# Designing a nanobody against a PaaI family thioesterase

A protein surface that mixes greasy and charged side chains poses a chemical problem. Covering the nonpolar groups releases water, which favors association, but covering a charge is costly unless a polar partner replaces that water. The site considered here, on a PaaI family thioesterase from Rhodovulum sulfidophilum, is such a mixture, spread over a helical face and neighboring loops.

Target sequence: MEIAERHSNAEGRMHGGVIASLLDAACGLPVRFIAPETDLVRAVTLTLSVSYIAAPKGPRVRATGRITGGGHRLVFSSGEVRDTDGRLIATATGSFKRLAPAAPGPTSKEPT

Starting nanobody sequence: EVQLVESGGGLVQAGGSLRLSCVASGIDLEDSFMAWYRQPPGNERDWVATIFFDFIKYADSVKGRFTVSRDNAKNTLYLQMNSLEPEDTATYYCWDDYNNIWGQGTLVTVSS

Structure prediction before any mutation:
């Protein structure tokens, strides 16, 4: 699964925190969709290990993520961020926990 | 404190349109994993659509009729509902995945 982001710092540089947030997002997306046409499940990040490789040239980067292993509850993903020229900006590996595969919403509290 | 407030619901005839709003406070929607859910009378909540950065996904039942969008400056999430059908009658909720927070809901009634 793929996400794009436009960075906006004053110097046109993207902060490492923004890159890490994109990698967390991209790695987590495939964990949350058990079947392509059906339900969204909740998941939380347990670990995310980021390697910062290069500064992006230009204002946009694109993060991609895929499941690399695990089971129903504990899932492993990897991801990468590239700029518009395809330059590798960062990589990540992460682990995620699915919270409620059958429930669509909150665990124990109703909205008011 | 995170709060989500839905609005824009009402009574509409089949074939009509409505635009729902979800105003968020305590989080930035720009980097939030957000979803629209709906709860038909007497039924469980059903997932409608997800938005996360530029990733957008719809439930099959609403594809081509509903459009989700986000105005980051107003910290507001929108659901444009077109070609409404009586089975779209439900209370519509926005949901923040990270904090597991729901809004209070806005009722949409589609009459034949």
């Amino acid at each position: 699964m793929e996400i794009a982001e436009r960075h906006s710092n004053a110097e046109g540089r993207m902060h490492g925190g923004v890159i890490a947030s994109l990698l967390d997002a991209a790695c987590g997306l495939p964990v949350r969709f058990i079947a392509p046409e059906t339900d969204l499940v909740r998941a939380v990040t347990l670990t995310l290990s980021v390697s910062y490789i290069a500064a992006p040239k230009g204002p946009r980067v694109r993060a991609t993520g895929r499941i690399t292993g695990g089971g129903h509850r504990l899932v492993f993903s990897s991801g990468e961020v590239r700029d518009t020229d395809g330059r590798l900006i960062a990589t990540a590996t992460g682990s995620f926990k699915r919270l409620a595969p059958a429930a669509p919403g909150p665990t124990s509290k109703e909205p008011t | 404190e995170v709060q989500l407030v839905e609005s824009g619901g009402g009574l509409v005839q089949a074939g009509g349109s409505l635009r729902l709003s979800c105003v968020a406070s305590g989080i930035d929607l720009e980097d939030s994993f957000m979803a629209w859910y709906r709860q038909p009378p007497g039924n469980e909540r059903d997932w409608v659509a997800t938005i996360f950065f530029d990733f957008i996904k719809y439930a099959d039942s609403v594809k081509g009729r509903f459009t989700v969008s986000r105005d980051n400056a107003k910290n507001t999430l929108y659901l444009q509902m077109n070609s409404l059908e009586p089975e779209d009658t439900a209370t519509y909720y926005c949901w923040d995945d990270y904090n597991n927070i729901w809004g209070q809901g806005t009722l949409v009634t589609v009459s034949s």

All structures and outcomes described here are model predictions, and none comes from an experiment. Residues are numbered sequentially along each chain, with no antibody numbering scheme. Each mutant is made from the best design so far, called the template, and compared with it.

At the start, the binder's three complementarity-determining regions (CDRs) all reach the target. CDR1 lies against the target's Leu29, Arg32 and Leu40, CDR2 spans from Ile3 to Phe33, and CDR3 meets Arg32 and Arg42. Both chains have a Phe33, so keep track of which is meant.

## The charged edge and the aromatic core

The first mutant changes the binder's Asp97 to Trp, and its predicted affinity comes out far behind the template's. In the template, this CDR3 carboxylate forms a salt bridge with the target's Arg32. The mutant cannot be placed on the target with confidence, so its contacts are unknown. Tryptophan removes the negative charge and adds much bulk, and either could be responsible.

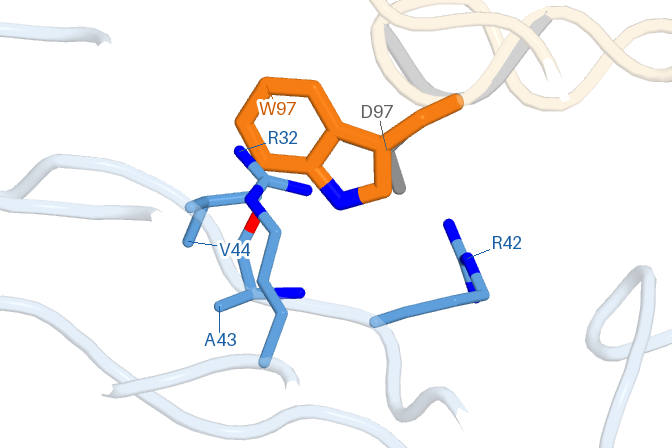
Asp97 to Trp, laid onto the template's pose near the target's Arg32 and Arg42, with the old side chain gray, the new one orange and target residues blue. The close-ups each come from a single predicted structure, whose polar contacts are dashed; some don't hold up in repeat predictions, and the text doesn't count them.

The short version for Phe53 to Asn, in CDR2: likely no change in binding. The phenyl ring rests on the target's Ile3, Glu5 and Ala25, whereas the amide makes a hydrogen bond to Glu5. The pose shifts, with the binder's Trp102 reaching the target's Ala103 and Pro104 and its Asn100 leaving Arg42. The gains and losses seem to cancel, and the starting design remains the template.

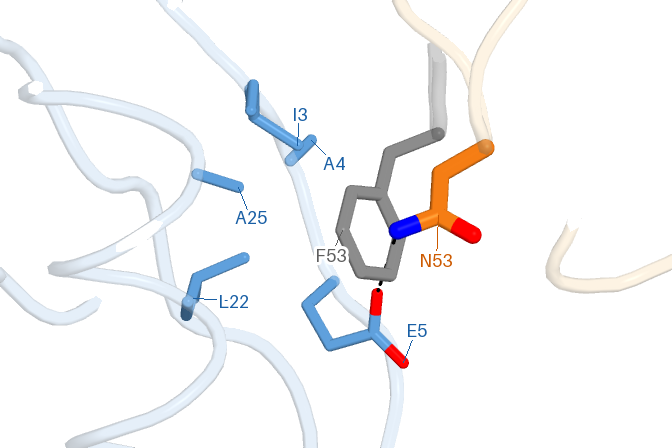
Phe53 to Asn, shown with the target's Ile3, Glu5 and Ala25.

Now combine Phe33 to Trp, Ala35 to Phe and Lys57 to Glu in the binder. The predicted effect on binding is strongly detrimental. Originally, the binder's Phe33 sits against the target's Leu29, Arg32 and Leu40, Ala35 just grazes Leu40, and Lys57 lies on the target's Phe33. No reliable complex emerges. Two side chains grow and a charge reverses, so this mutant alone cannot assign the blame.

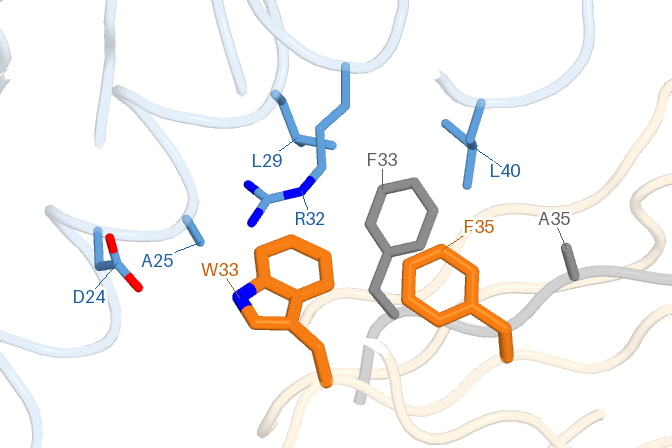
Phe33 to Trp and Ala35 to Phe, shown with the target's Leu29, Arg32 and Leu40.

If Phe33 to Trp is applied to the binder by itself, binding is expected to go down sharply. Again there is no trustworthy pose, so this substitution is damaging even without the other two. The space among the target's Leu29, Arg32 and Leu40 probably suits a phenyl ring closely, and the wider indole may not fit.

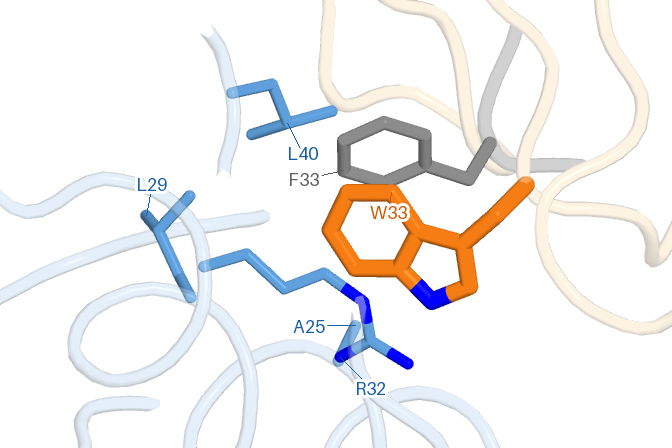
Phe33 to Trp, shown with the target's Ala25, Leu29, Arg32 and Leu40.

## The CDR2 loop and its neighbors

Two changes are made to the binder: Asp54 to Glu and Phe55 to Tyr. The computed outcome for binding is a decline. In the template, Asp54 touches the target's Ala4 and hydrogen-bonds to its backbone, while Phe55 covers Ile3, Leu29 and the target's Phe33. The mutant's placement is uncertain. An extra methylene could misalign the hydrogen bond, or a hydroxyl could be unwelcome on that nonpolar patch, but the pair does not separate these possibilities.

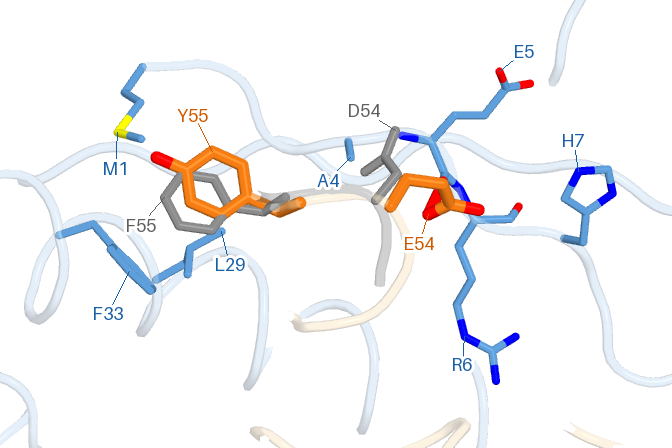
Asp54 to Glu and Phe55 to Tyr, shown with the target's Ala4, Arg6, Leu29 and Phe33.

After Phe53 to Thr, modelled binding deteriorates greatly. The ring that lay on the target's Ile3, Glu5 and Ala25 is gone, and no convincing pose is found. Losing the ring cannot be the whole explanation, because asparagine is tolerated here. Threonine may be unable to make the compensating bond to Glu5, or its branching next to the backbone may strain the loop.

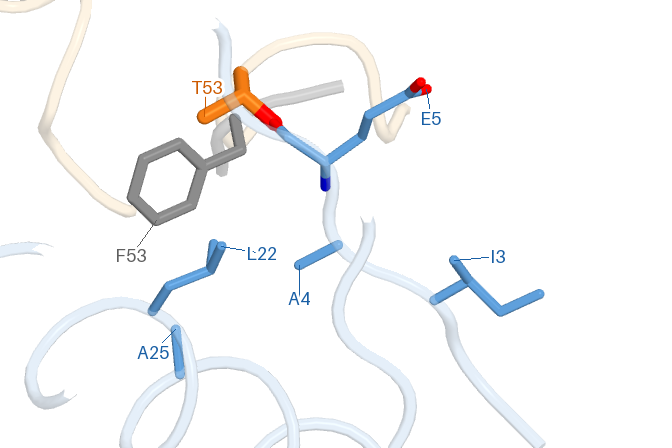
Phe53 to Thr, shown with the target's Ile3, Glu5 and Ala25.

With Phe52 to Leu and Asp97 to Pro, predicted affinity comes out far behind that of the template. The binder's Phe52 normally rests on the target's Ala25, and Asp97 pairs with Arg32. The mutant has no dependable position on the target. Proline both removes the charge and constrains the CDR3 backbone, which makes it a reasonable suspect, although the leucine may also contribute.

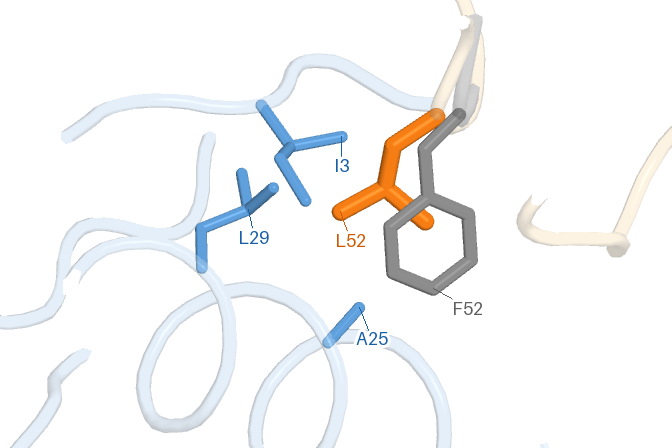
Phe52 to Leu, laid onto the template's pose beside the target's Ile3, Ala25 and Leu29.

For the binder's Phe33 to Met together with Ala35 to Val, the short version is likely worse binding. The complex is too uncertain to show what becomes of the contacts with the target's Leu29, Arg32 and Leu40. Methionine is nonpolar but flexible, without a ring's flat face, and valine adds bulk near Leu40. The result fits a need for close shape matching here, though neither substitution is isolated.

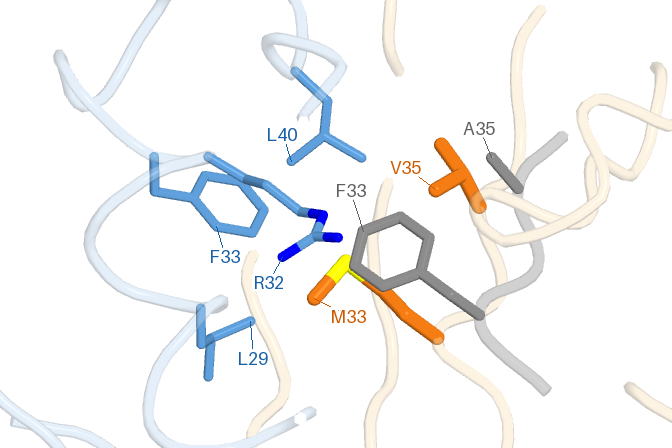
Phe33 to Met and Ala35 to Val, shown with the target's Leu29, Arg32, Phe33 and Leu40.

The effect of Phe55 to Ile on binding is predicted to be very detrimental, and the mutant finds no clear pose. The template's ring spans the target's Ile3, Leu29 and Phe33. Isoleucine is also strongly hydrophobic, but it is shorter and branched, so reach and shape appear to matter as well as greasiness. The template is still the starting design.

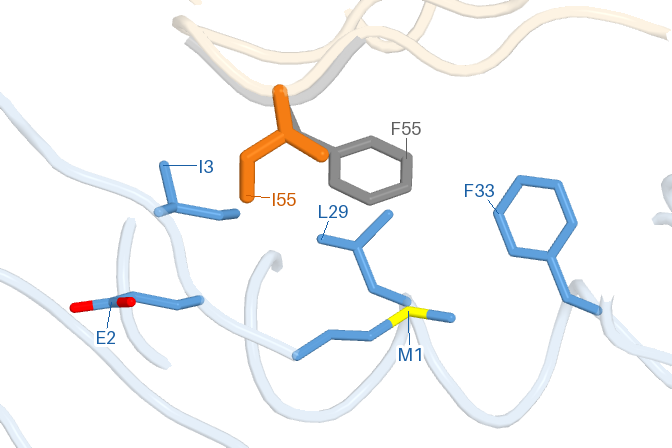
Phe55 to Ile, laid onto the template's pose beside the target's Ile3, Leu29 and Phe33.

## The CDR2 face and the adjoining framework

If Thr50 to Ile is applied to the binder, binding is expected to go up. Threonine touches the target's Phe33, and isoleucine keeps that contact while also reaching Leu40. Nearby, the binder's Trp47 leaves the target's Phe33 and gains a hydrogen bond to the backbone of Thr38. Isoleucine retains threonine's branching but replaces the hydroxyl with a larger hydrocarbon group, which plausibly suits these nonpolar neighbors. This mutant becomes the template.

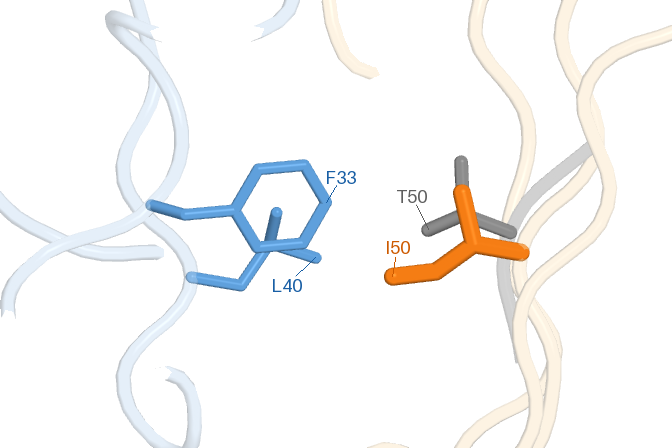
Thr50 to Ile, shown with the target's Phe33 and Leu40.

Three changes are made in CDR2: Phe53 to Met, Asp54 to Tyr and Phe55 to Gln. The modelled outcome is a steep decline in binding. In the template, these positions cover the target's Ile3, Ala4, Glu5, Ala25, Leu29 and Phe33, with Asp54 bonded to the Ala4 backbone. No credible complex is obtained, and with the whole stretch rewritten, no single cause can be identified.

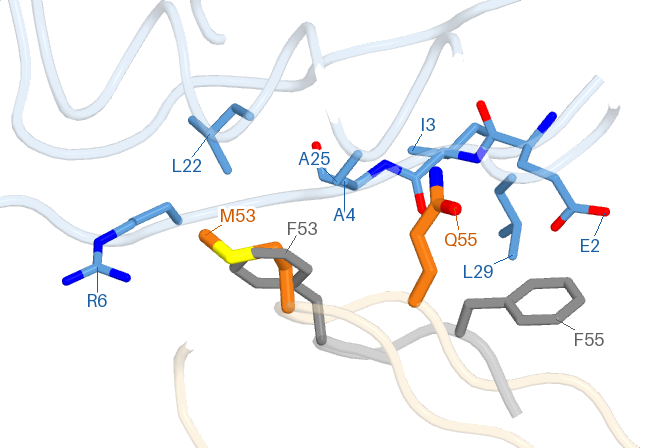
Phe53 to Met and Phe55 to Gln, shown with the target's Ile3, Ala4, Ala25 and Leu29.

After Ile50 to Leu and Trp95 to His, predicted binding deteriorates. Leucine keeps isoleucine's contacts with the target's Phe33 and Leu40. Histidine, however, holds no steady contact where the binder's Trp95 lay against Leu40, Arg42 and Ala102. The pose shifts: Trp47 trades its bond to the target's Thr38 for packing on Phe33 and Asp39, and Phe55 reaches Ile3 as Phe53 leaves Ile3 and Ala25. Loss of the large indole is the likelier cause, but that is an inference from a double mutant.

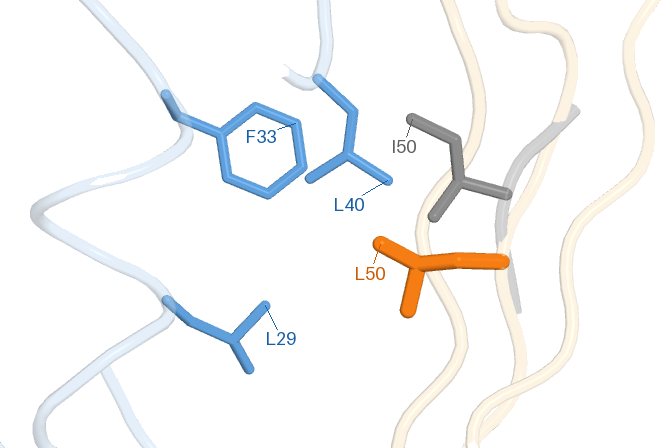
Ile50 to Leu, shown with the target's Leu29, Phe33 and Leu40.

The mutant carrying Phe52 to His, Phe53 to Tyr and Lys57 to Phe comes out ahead of the template in predicted affinity. His52 keeps the contact with the target's Ala25. Tyr53 moves from the old patch around Ile3 to Ser21 and Asp24, and hydrogen-bonds to Asp24, a natural partner for a hydroxyl. Phe57 lies on Leu29, whereas the lysine touched the target's Phe33 and formed a salt bridge with Glu37.

The binder also settles into a different pose. Its framework Tyr37 now meets the target's Asp39 and bonds to the Leu40 backbone, and its Arg45 pairs with Asp39. In exchange, Trp47 and Asp54 lose their bonds to the target's backbone, and Ile50 leaves the target's Phe33. The credit belongs to the three substitutions as a set, and all enter the template.

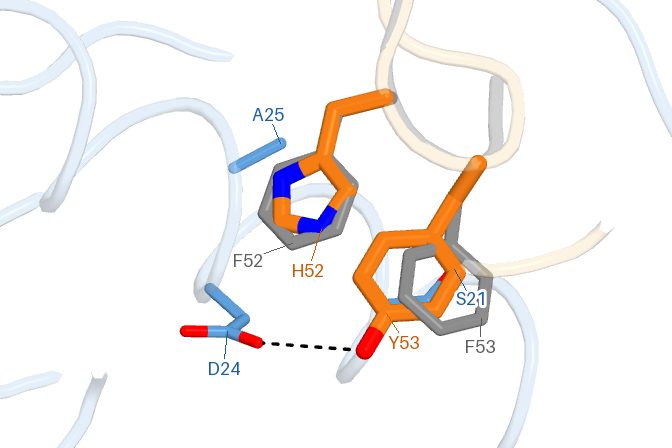
Phe52 to His and Phe53 to Tyr, with the old binder laid onto the new pose beside the target's Ser21, Asp24 and Ala25.

The short version for Ile50 to Arg: likely much worse binding. In the current pose, the binder's Ile50 sits against the target's Leu29 and Leu40, and the mutant cannot be positioned reliably. A long, charged side chain would be costly to bury between leucines, and the target's Arg32 might repel it.

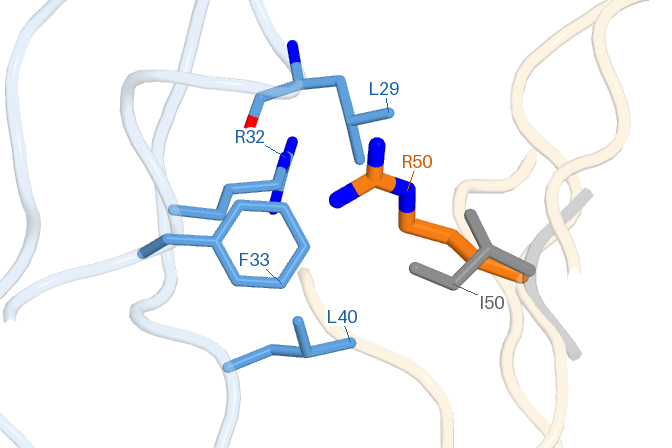
Ile50 to Arg, laid onto the template's pose near the target's Leu29, Arg32, Phe33 and Leu40.

The computed effect of Tyr53 to Gly on binding is detrimental. Glycine has no side chain to cover the target's Ser21 or bond to Asp24. The binder's Phe33, His52 and Phe55 also lose touch with Leu40, Ala25 and Ala26, respectively. New contacts elsewhere, including a salt bridge from Asp97 to the target's Arg42, do not make up the difference. This suggests that the tyrosine helps to seat its neighbors too.

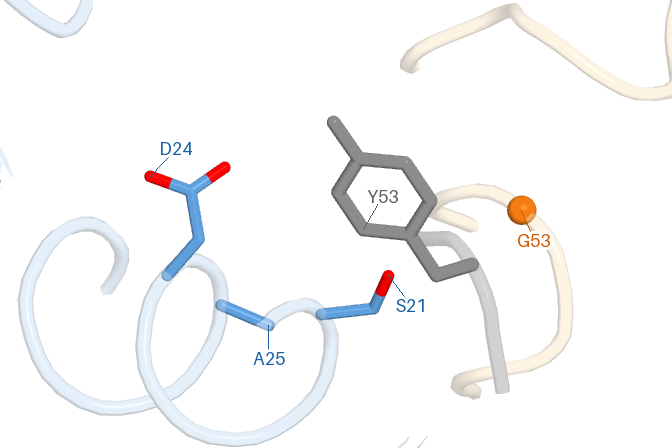
Tyr53 to Gly, shown with the target's Ser21, Asp24 and Ala25.

## The CDR loops along the rim

If Asp31 to Ile and Tyr98 to Lys are applied to the binder, binding is expected to go up. Position 31 has no steady target contact before or after. Position 98 keeps its backbone hydrogen bond to the target's Arg42 but gives up packing on Val44. Meanwhile, the binder's Asp97 gains a salt bridge with Arg42, and Asn100 reaches Ala103. The direct contacts do not explain the gain, though a small adjustment of CDR3 might. Both substitutions are carried into the template.

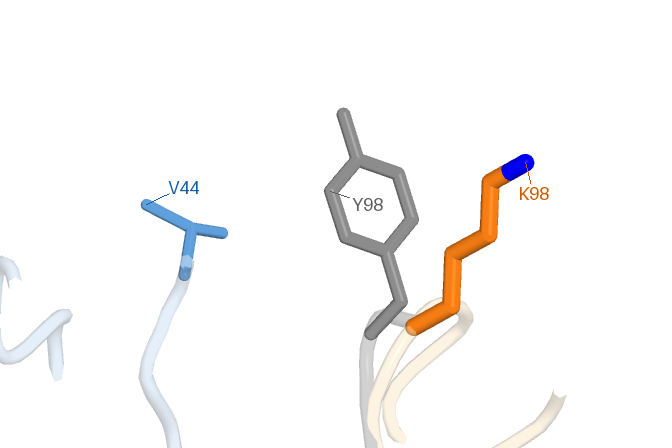
Tyr98 to Lys, shown with the target's Val44.

Three changes are made to the binder: Tyr53 to Leu, Phe55 to Tyr and Phe57 to Tyr. The predicted outcome is a decline in binding. Leu53 only brushes the target's Ser21 and cannot hydrogen-bond to Asp24. Tyr55 retains Ala4, Leu22 and Ala25 and adds Glu5 and Arg6, while Tyr57 keeps Leu29 but loses Ile3. The loss at position 53 agrees with the glycine result, although the added hydroxyls may share responsibility.

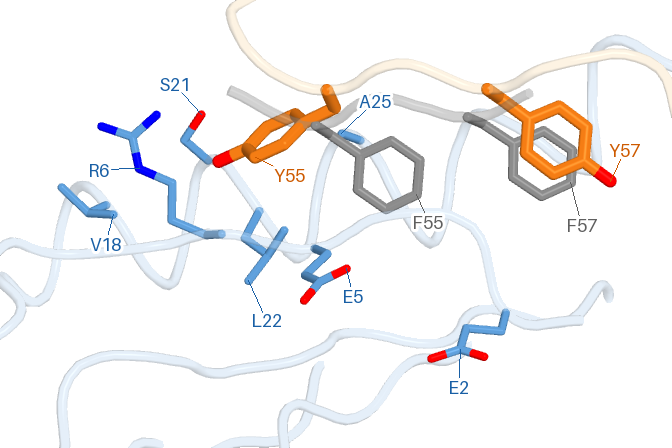
Phe55 to Tyr and Phe57 to Tyr, shown with the target's Glu5, Arg6, Leu22 and Ala25.

After Phe55 to Asp and Asn100 to Gln, modelled binding deteriorates severely, and no secure pose remains. The template's Phe55 covers the target's Ala4, Leu22 and Ala25, a poor environment for a carboxylate. Asn100 lies against Arg42, Ala102 and Ala103 and bonds to the Ala103 backbone, an arrangement that a longer amide could disturb. The aspartate is the more drastic change, but it is not tested alone.

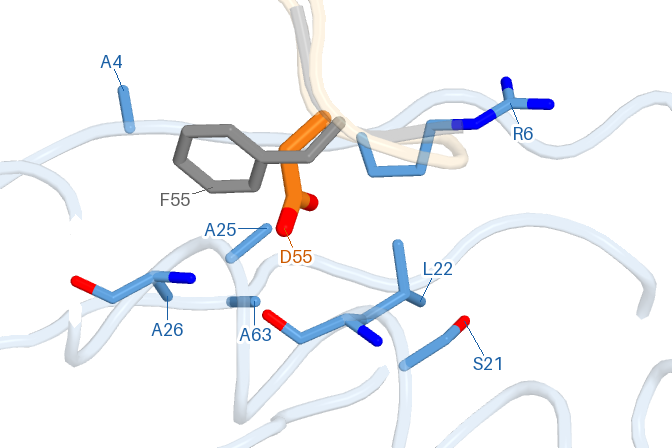
Phe55 to Asp, laid onto the template's pose near the target's Ala4, Leu22 and Ala25.

## The assembled interface

The best design overall carries Asp31 to Ile, Thr50 to Ile, Phe52 to His, Phe53 to Tyr, Lys57 to Phe and Tyr98 to Lys. It is predicted to bind far better than the starting nanobody, and its interface is modelled with confidence.

Final nanobody sequence: EVQLVESGGGLVQAGGSLRLSCVASGIDLEISFMAWYRQPPGNERDWVAIIHYDFIFYADSVKGRFTVSRDNAKNTLYLQMNSLEPEDTATYYCWDDKNNIWGQGTLVTVSS

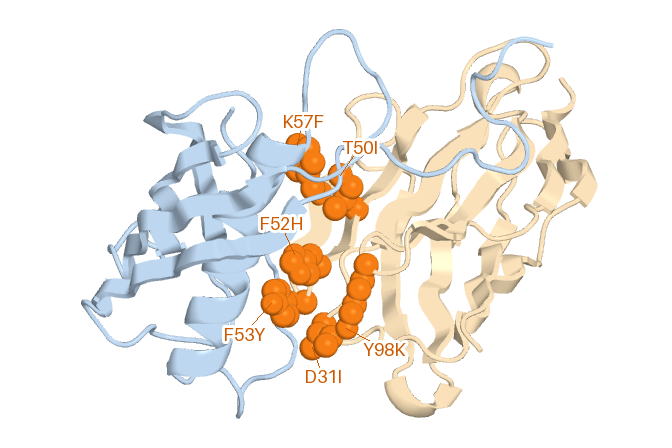
The final complex, with the target pale blue, the binder pale orange and the side chains that differ from the start as orange spheres.

## What this target wants from a binder

The predictions favor a closely fitted nonpolar core over the target's Leu29 and Leu40, with phenylalanine at binder position 33 and isoleucine at 50. Phenylalanine at 55 covers the target's Ala4, Leu22 and Ala25. Phenylalanine at 57 and tryptophan at 95 extend this coverage, though they are tested only in combinations.

Around the core, the favored design gives the target's charges polar partners. The binder's Tyr53 bonds to Asp24, and its Asp97 pairs with Arg32 and Arg42. Its Asp54 pairs with Arg6 and its Arg45 with Asp39, although the separate value of these last pairs is unknown.

The predictions argue against a larger ring at binder position 33, arginine at 50, threonine or glycine at 53, isoleucine at 55 and a bulky aromatic in place of Asp97. Even a swap between similar side chains can be costly, so each nonpolar patch needs the matching shape as well as the matching chemistry.